The starting design was a 70-residue minibinder modeled with two helices lying against 2-dehydro-3-deoxy-6-phosphogalactonate aldolase from Eubacteriales. All structures and effects on binding were computed, and none has been tested experimentally.

Target sequence: MTKTMEKIIAGKVIAIVRGISEKNILPTVQALKDGGVTCIEVTFSMSSAGKSAETVHSIRKIKEHFGDEITLGAGTVLTPEAVALAKEAGATYIISPNIDEAVIKETKRLGLVSIPGAVTPSEVYQAYCWGADIVKLFPAASLGLGYVKAVLGPLDGIPVAAVGGIDATNYQAFLNAGCVGVGIGGNLVNQRLIEAGDFHGITKLALEYGLK

Starting binder: GFREEMERITDDFPEAMRVAERIFSRALKAGLEEGSKKAVREAIKMLRGMVRMLTRDYLAALEEEVERHS

Backbone model:
Amino acid sequence: MTKTMEKIIAGKVIAIVRGISEKNILPTVQALKDGGVTCIEVTFSMSSAGKSAETVHSIRKIKEHFGDEITLGAGTVLTPEAVALAKEAGATYIISPNIDEAVIKETKRLGLVSIPGAVTPSEVYQAYCWGADIVKLFPAASLGLGYVKAVLGPLDGIPVAAVGGIDATNYQAFLNAGCVGVGIGGNLVNQRLIEAGDFHGITKLALEYGLK
Amino acid sequence: GFREEMERITDDFPEAMRVAERIFSRALKAGLEEGSKKAVREAIKMLRGMVRMLTRDYLAALEEEVERHS
Repeated sequence: MTKTMEKIIAGKVIAIVRGISEKNILPTVQALKDGGVTCIEVTFSMSSAGKSAETVHSIRKIKEHFGDEITLGAGTVLTPEAVALAKEAGATYIISPNIDEAVIKETKRLGLVSIPGAVTPSEVYQAYCWGADIVKLFPAASLGLGYVKAVLGPLDGIPVAAVGGIDATNYQAFLNAGCVGVGIGGNLVNQRLIEAGDFHGITKLALEYGLK
Repeated sequence: GFREEMERITDDFPEAMRVAERIFSRALKAGLEEGSKKAVREAIKMLRGMVRMLTRDYLAALEEEVERHS
């Protein structure tokens, strides 16, 4: 098990940083870290509203400023090209909303941790066979805890993280069900607080997860 | 505002392109040292993909920021 994989599992919570400007990226990550959340995913955008260069730069800024204090990943990585860009910028893990053989294999070829998204047992197993280190079960809360348990039963050797609709009130239930971690977006990385410059509010949200 | 956002967009692009160039240069050098035509072709393919992605997104960001200001 790689050092990155160990940190993700020990950290339990991956904060999903989506749509946060370069100006706000460092204070956002600092606020999360102050609240005990040190696993960070910075997402690319499907809309291609021109944010791929900004995402690469944000990943680079986080890596340069925090070094090993932050376990840094890239999210919404849909192509091998984006995997390469994310790695060069400093990411050590790659998260996707889907399973894609080329993305998973490039991720592993480059020595990164692979975390593709799946819904069904077939997808979970196929991602595992292609080399995924953790399979992101998404959207977990909408599918329900009962569904998550049912998928994990026959696939109990495959590390799974729950993502989608998770917050401080329910994340422990997913861990207790056998997930190795959770991914949390706007319920933690609250864009309104960040845009208002209320980074203390972000730290307060992070502290609710009891990781510190 | 508009000026600050346009400047940020135009500053980010050259930096991301330099990242793409470093990836390509490393892959090309490795392929040439191995004498592997396949590895060189894969390096070129990767460069094409990265340049296409970054350029498409850059142009979209510029146009979208103009529309947002208008």

Binder helix 1 ran from target E22, past A53 and H57, to E88. Helix 2 lay across target E81 and L85 and reached the loop at G50.

The first step was D12Q/A60F. Binder D12 touched target A53 and E54, hydrogen-bonded to H57 and sat near the like-charged E22, while binder A60 grazed G50. After these swaps, the binder showed parity in predicted affinity with the starting design, which remained the current lead. Q12 met E54 and H57, and F60 met A49 and G50. Any benefit from removing the charge may have been offset by the lost hydrogen bond.

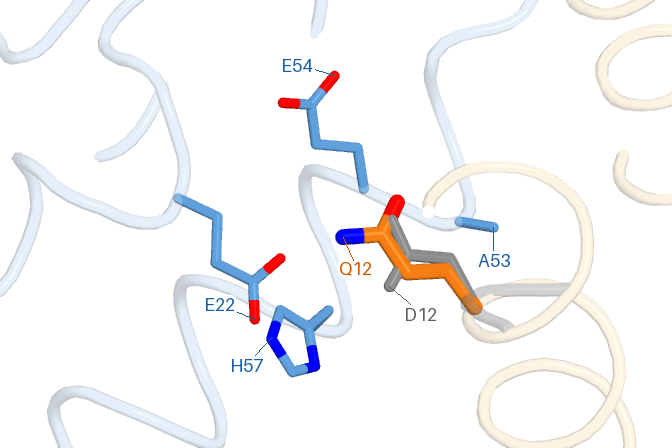
D12Q near target E22, A53, E54 and H57, with the old side chain gray, the new one orange and target residues blue. These views use one predicted model apiece and draw its polar contacts as dashes; the text follows the consensus of the predictions, so the two can differ.

M53F replaced a binder methionine that rested against target F44 and A82. The outcome was a large predicted loss of binding. The variant could not be placed reliably, perhaps because a rigid ring did not fit the space a flexible chain had occupied.

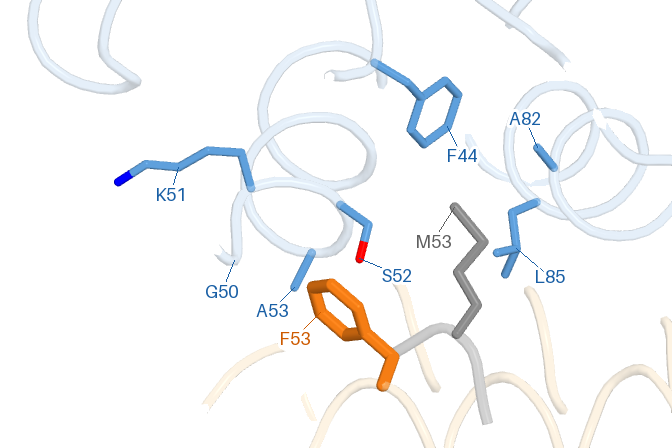
M53F overlaid on the earlier pose, near target F44, A82 and L85.

D57N altered a binder residue that hydrogen-bonded to target S52 and, backbone to backbone, to G50. Introducing it sharply lowered predicted binding. No dependable pose emerged. Asparagine is nearly the same size as aspartate, so the carboxylate, a stronger hydrogen-bond acceptor, probably mattered.

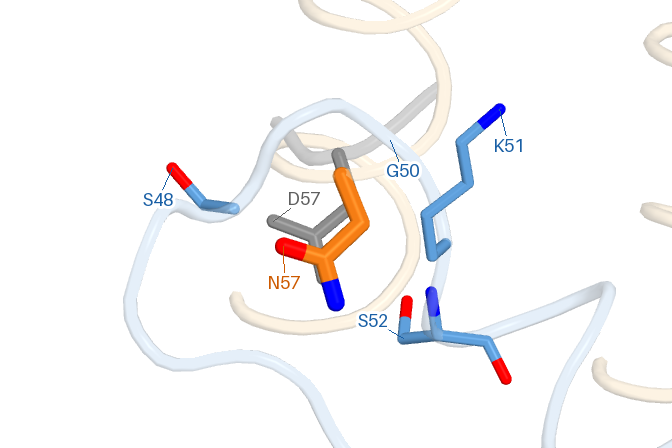
D57N overlaid on the earlier pose, near target G50, K51 and S52.

Binder M50, which lay against target E81 and L85, was changed to arginine. This swap, M50R, greatly weakened modeled binding and left the pose uncertain. Although E81 offered an opposite charge, burying arginine beside L85 was probably too costly.

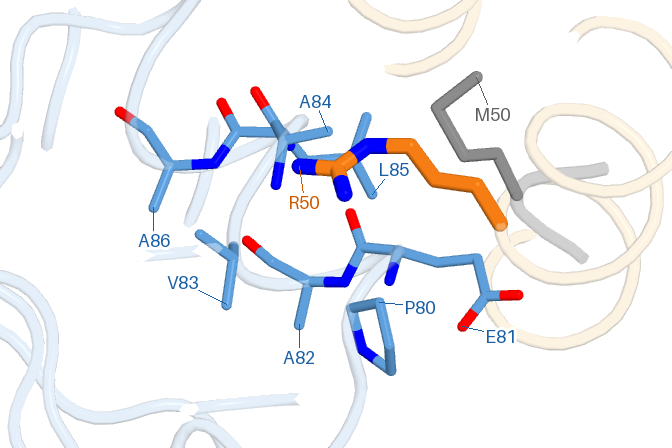
M50R overlaid on the earlier pose, near target E81 and L85.

The next step was V19A/A20Q/R22Q/K45R. Binder V19 touched target V56 and E88, A20 brushed L85, R22 formed a salt bridge with E88, and K45 had no stable contact. Together, the swaps appeared strongly to disfavor predicted binding. No binding mode was well defined. Reduced packing and a lost salt bridge were plausible causes, though neither was isolated.

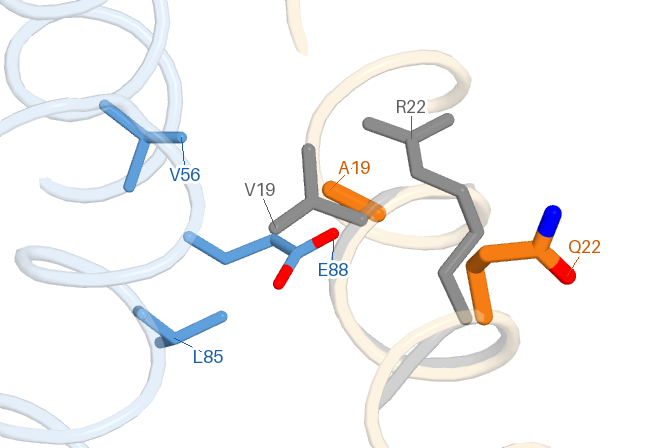
V19A and R22Q overlaid on the earlier pose, near target V56, L85 and E88.

In E15D/R56I/A61R/E64L, the original binder E15 touched target H57, A61 touched G50, E64 skimmed A49, and R56 had no lasting partner. The variant was predicted to lose much of its affinity. Its placement was unreliable. Arginine at 61 may have crowded the target loop, but any of the four swaps could have contributed.

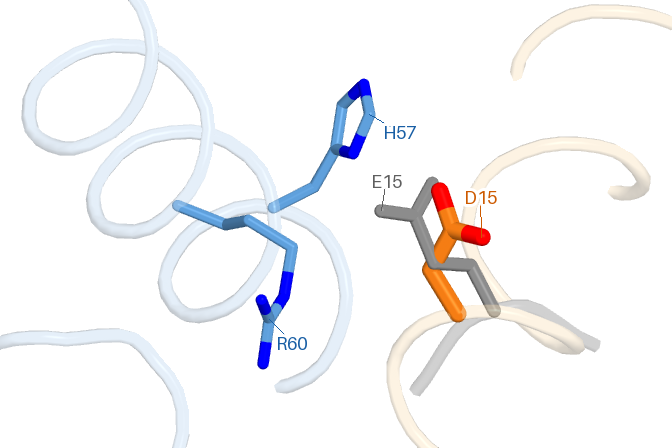
E15D near target H57 and R60.

L54V/D57Q/Y58F/E64R changed binder L54, which contacted target S52, A53 and L85, and the hydrogen-bonding D57. Y58 and E64 only grazed the target loop. After these swaps, the binder showed a steep fall in computed affinity. The model found no convincing pose. As with D57N, loss of the aspartate was a likely contributor.

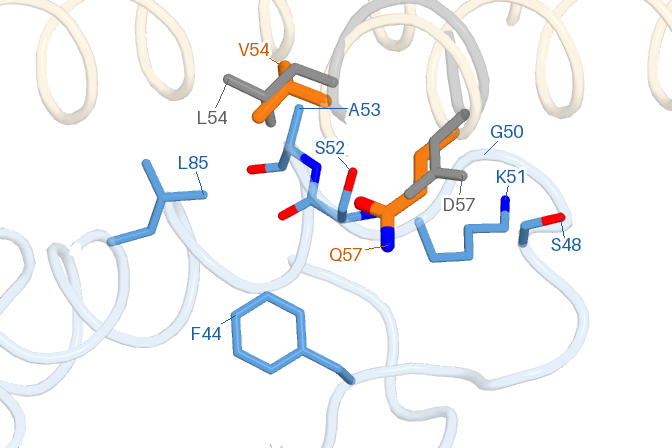
D57Q and L54V overlaid on the earlier pose, near target G50, S52, A53 and L85.

V19F/E33K/E42Q/R68K combined a swap at binder V19, beside target V56 and E88, with three at positions lacking steady contact. The outcome was a predicted gain in binding, and the variant became the current lead. F19 kept both contacts and also reached R60 and A89, although binder D12 lost its hydrogen bond to H57. The ring plausibly filled more of this surface, but the three accompanying swaps shared any credit.

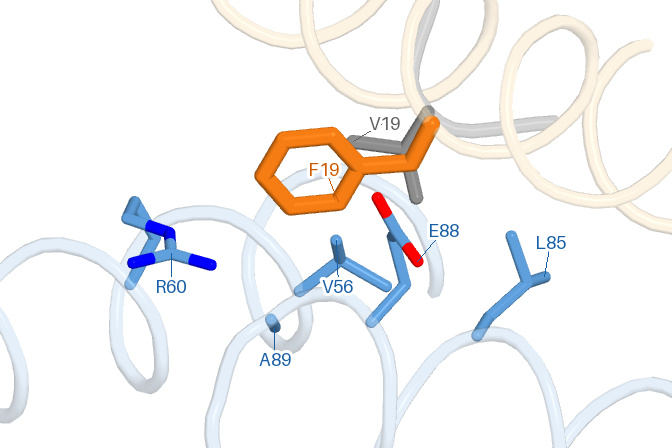
V19F near target V56, R60, L85, E88 and A89.

A60R lengthened a binder residue that now touched target A49. Introducing it lowered predicted binding severely, and the complex was poorly defined. Phenylalanine had been tolerated here alongside D12Q, so charge or side-chain shape seemed a likelier cause than bulk alone.

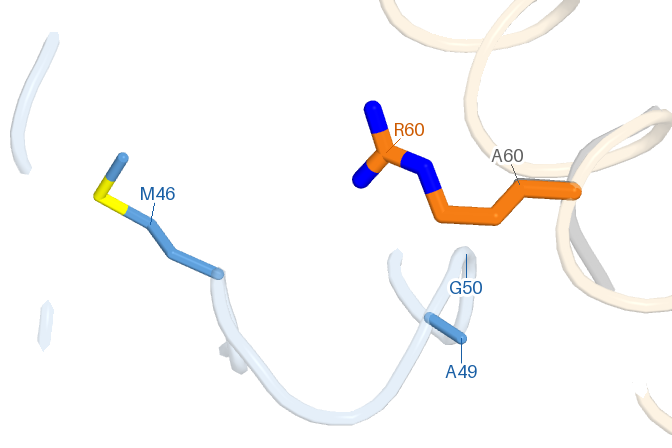
A60R near target M46, A49 and G50.

Binder M46 lay against target P80 and E81 when it was swapped for aspartate. M46D left modeled binding about as it was, and the current lead was kept. D46 made only glancing contact with E81, suggesting that the methionine's packing contributed little.

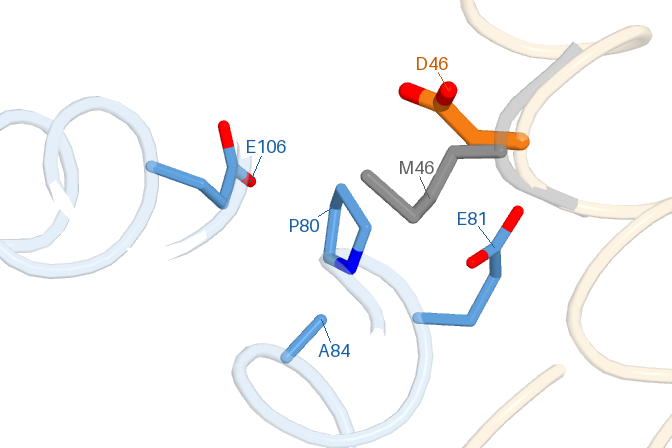
M46D near target P80, E81, A84 and E106.

D12F replaced the binder aspartate that touched target A53, E54 and H57 and sat close to E22. Taken on its own, it appeared strongly to favor predicted binding, and it was carried forward. F12 retained those contacts and also pressed against E22. Because glutamine had brought no gain in the earlier paired swap, the ring's broad nonpolar face probably mattered beyond the relief of charge repulsion.

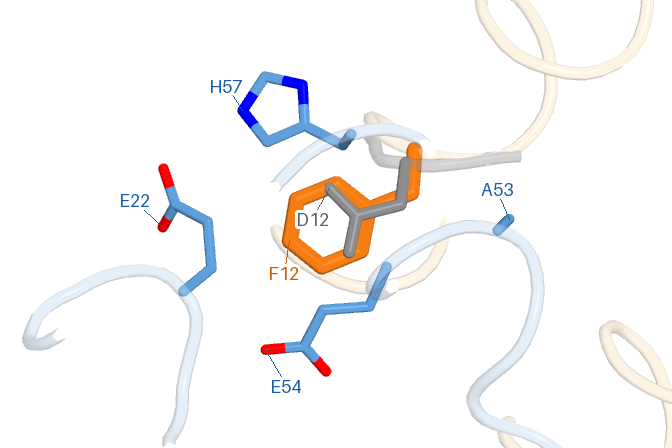
D12F near target E22, A53, E54 and H57.

G31A added a methyl group at a binder position with no persistent target contact. The variant was predicted to keep roughly the affinity of the current lead and was not adopted. A31 likewise stayed clear of the target, and a new salt bridge from binder E15 to target R60 brought no evident benefit.

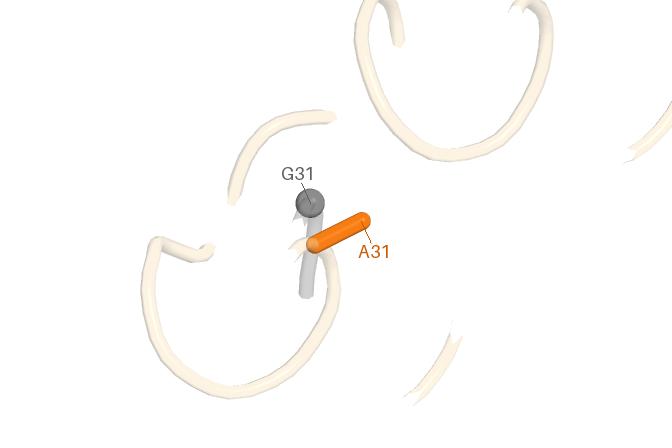
G31A, with no target residue close enough to be drawn.

P14E/L47Y changed two more binder residues that had no steady partner on the target. After these swaps, the binder showed a gain in predicted affinity and became the current lead. Neither new residue engaged the target, and binder M53 lost its contact with F44, so the contacts did not explain the gain. Replacing a proline may have steadied helix 1, but that swap was not tested alone.

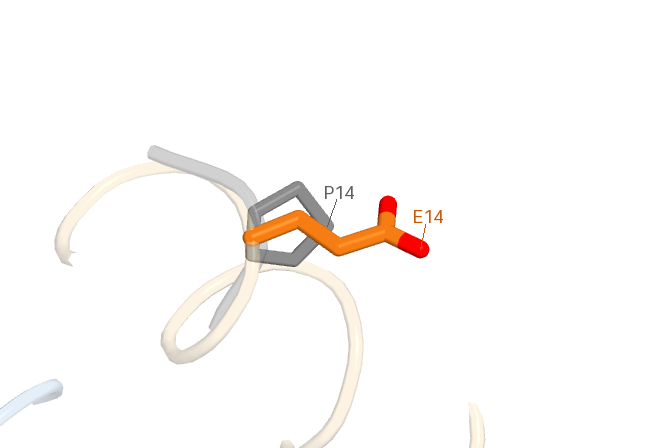
P14E, with no target residue near enough to show.

E15I/R22E/R26F/M50L replaced binder E15, now hydrogen-bonded to target H57, both arginines paired with E88, and M50 beside E81 and L85. The outcome was a large loss of modeled binding, with no trustworthy pose. Removing both salt bridges while placing a negative charge near E88 offered a likely, though unisolated, explanation.

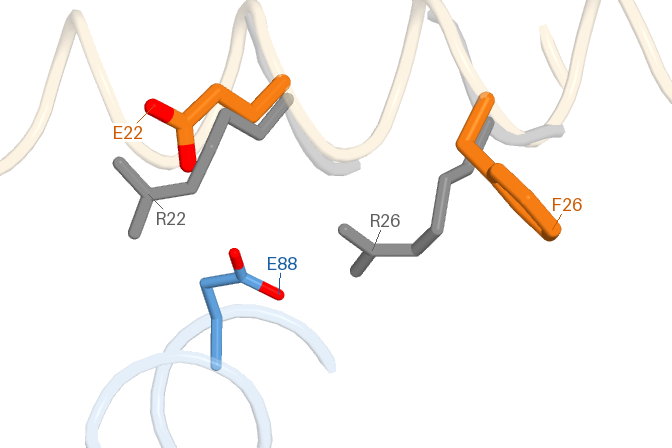
R26F and R22E overlaid on the earlier pose, near target E88.

R8H/E15K changed binder R8, which formed a salt bridge with target E22, and E15, the partner of H57. Introducing the pair lowered predicted binding. H8 made no stable contact, and K15 still touched H57 but without the hydrogen bond. Either lost interaction could have accounted for the decline.

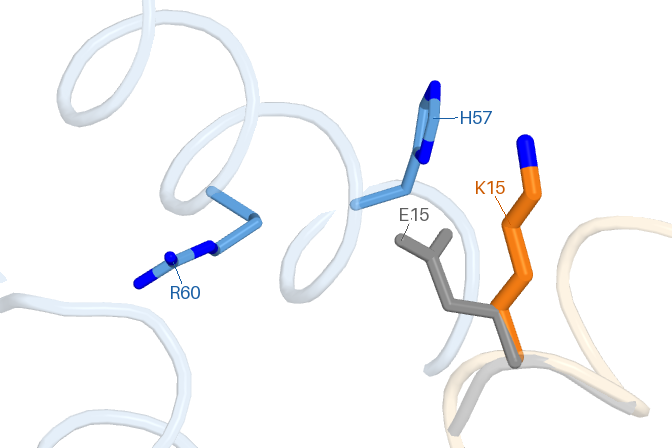
E15K near target H57 and R60.

The following step was F12A/R22K/L54N/A60E. Binder F12 covered target E22, A53, E54 and H57, R22 paired with E88, L54 touched L85, and A60 no longer had a steady contact. The four swaps greatly weakened computed binding and left the binder's position unresolved. Losing the ring at 12 probably contributed, and a polar residue beside L85 may have added to the cost.

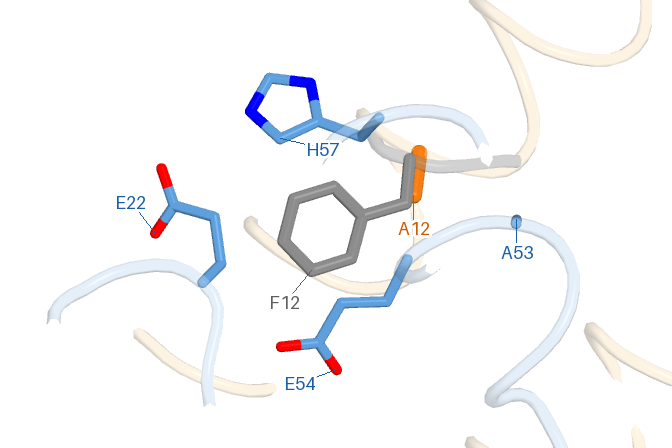
F12A overlaid on the earlier pose, near target E22, A53, E54 and H57.

R8Y/R22D/L54E/D57E altered the binder's salt bridges to target E22 and E88, its leucine against L85, and its aspartate at G50 and S52. Taken together, the swaps appeared heavily to disfavor predicted binding. No credible pose was obtained. Added negative charge facing an acidic surface was one possible cause, and the longer side chain at 57 was another.

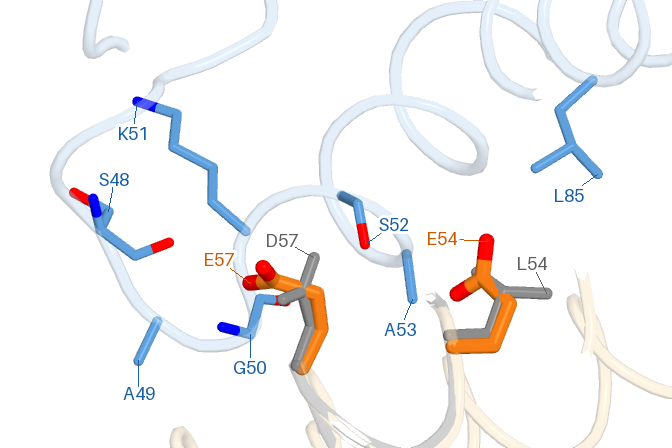
D57E and L54E overlaid on the earlier pose, near target G50, S52, A53 and L85.

The best design overall carried D12F/P14E/V19F/E33K/E42Q/L47Y/R68K. It was predicted to bind far better than the starting design, and its interface was modeled with confidence.

Final binder: GFREEMERITDFFEEAMRFAERIFSRALKAGLKEGSKKAVRQAIKMYRGMVRMLTRDYLAALEEEVEKHS

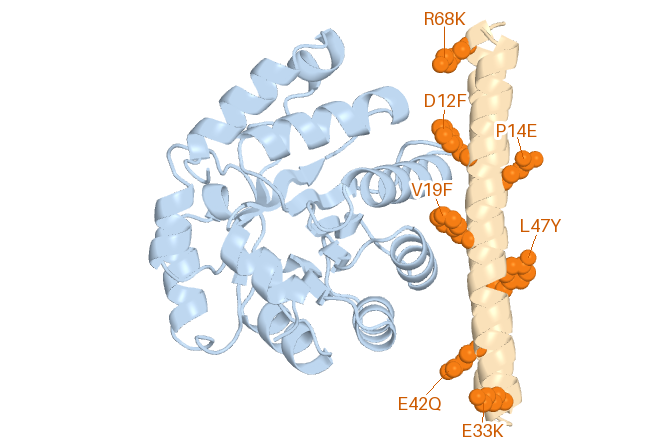
The final complex, with the target pale blue, the binder pale orange and side chains that differ from the start as orange spheres.

The predictions favored an aromatic ring at binder position 12, over target E22, A53, E54 and H57, and, on less direct evidence, another at 19, against V56, R60, E88 and A89. They supported aspartate at 57 for the target's G50 and S52, and methionine at 50 and 53. Nonpolar I23 and L54 also covered target L85, although neither was varied alone. Combined swaps suggested keeping binder R8 opposite E22, R22 and R26 opposite E88, and E15 beside H57, whereas position 46 tolerated change. The predictions disfavored arginine at 50 or 60, phenylalanine at 53 and even a close substitute at 57, and, more tentatively, acidic residues facing E88 or polar ones against L85.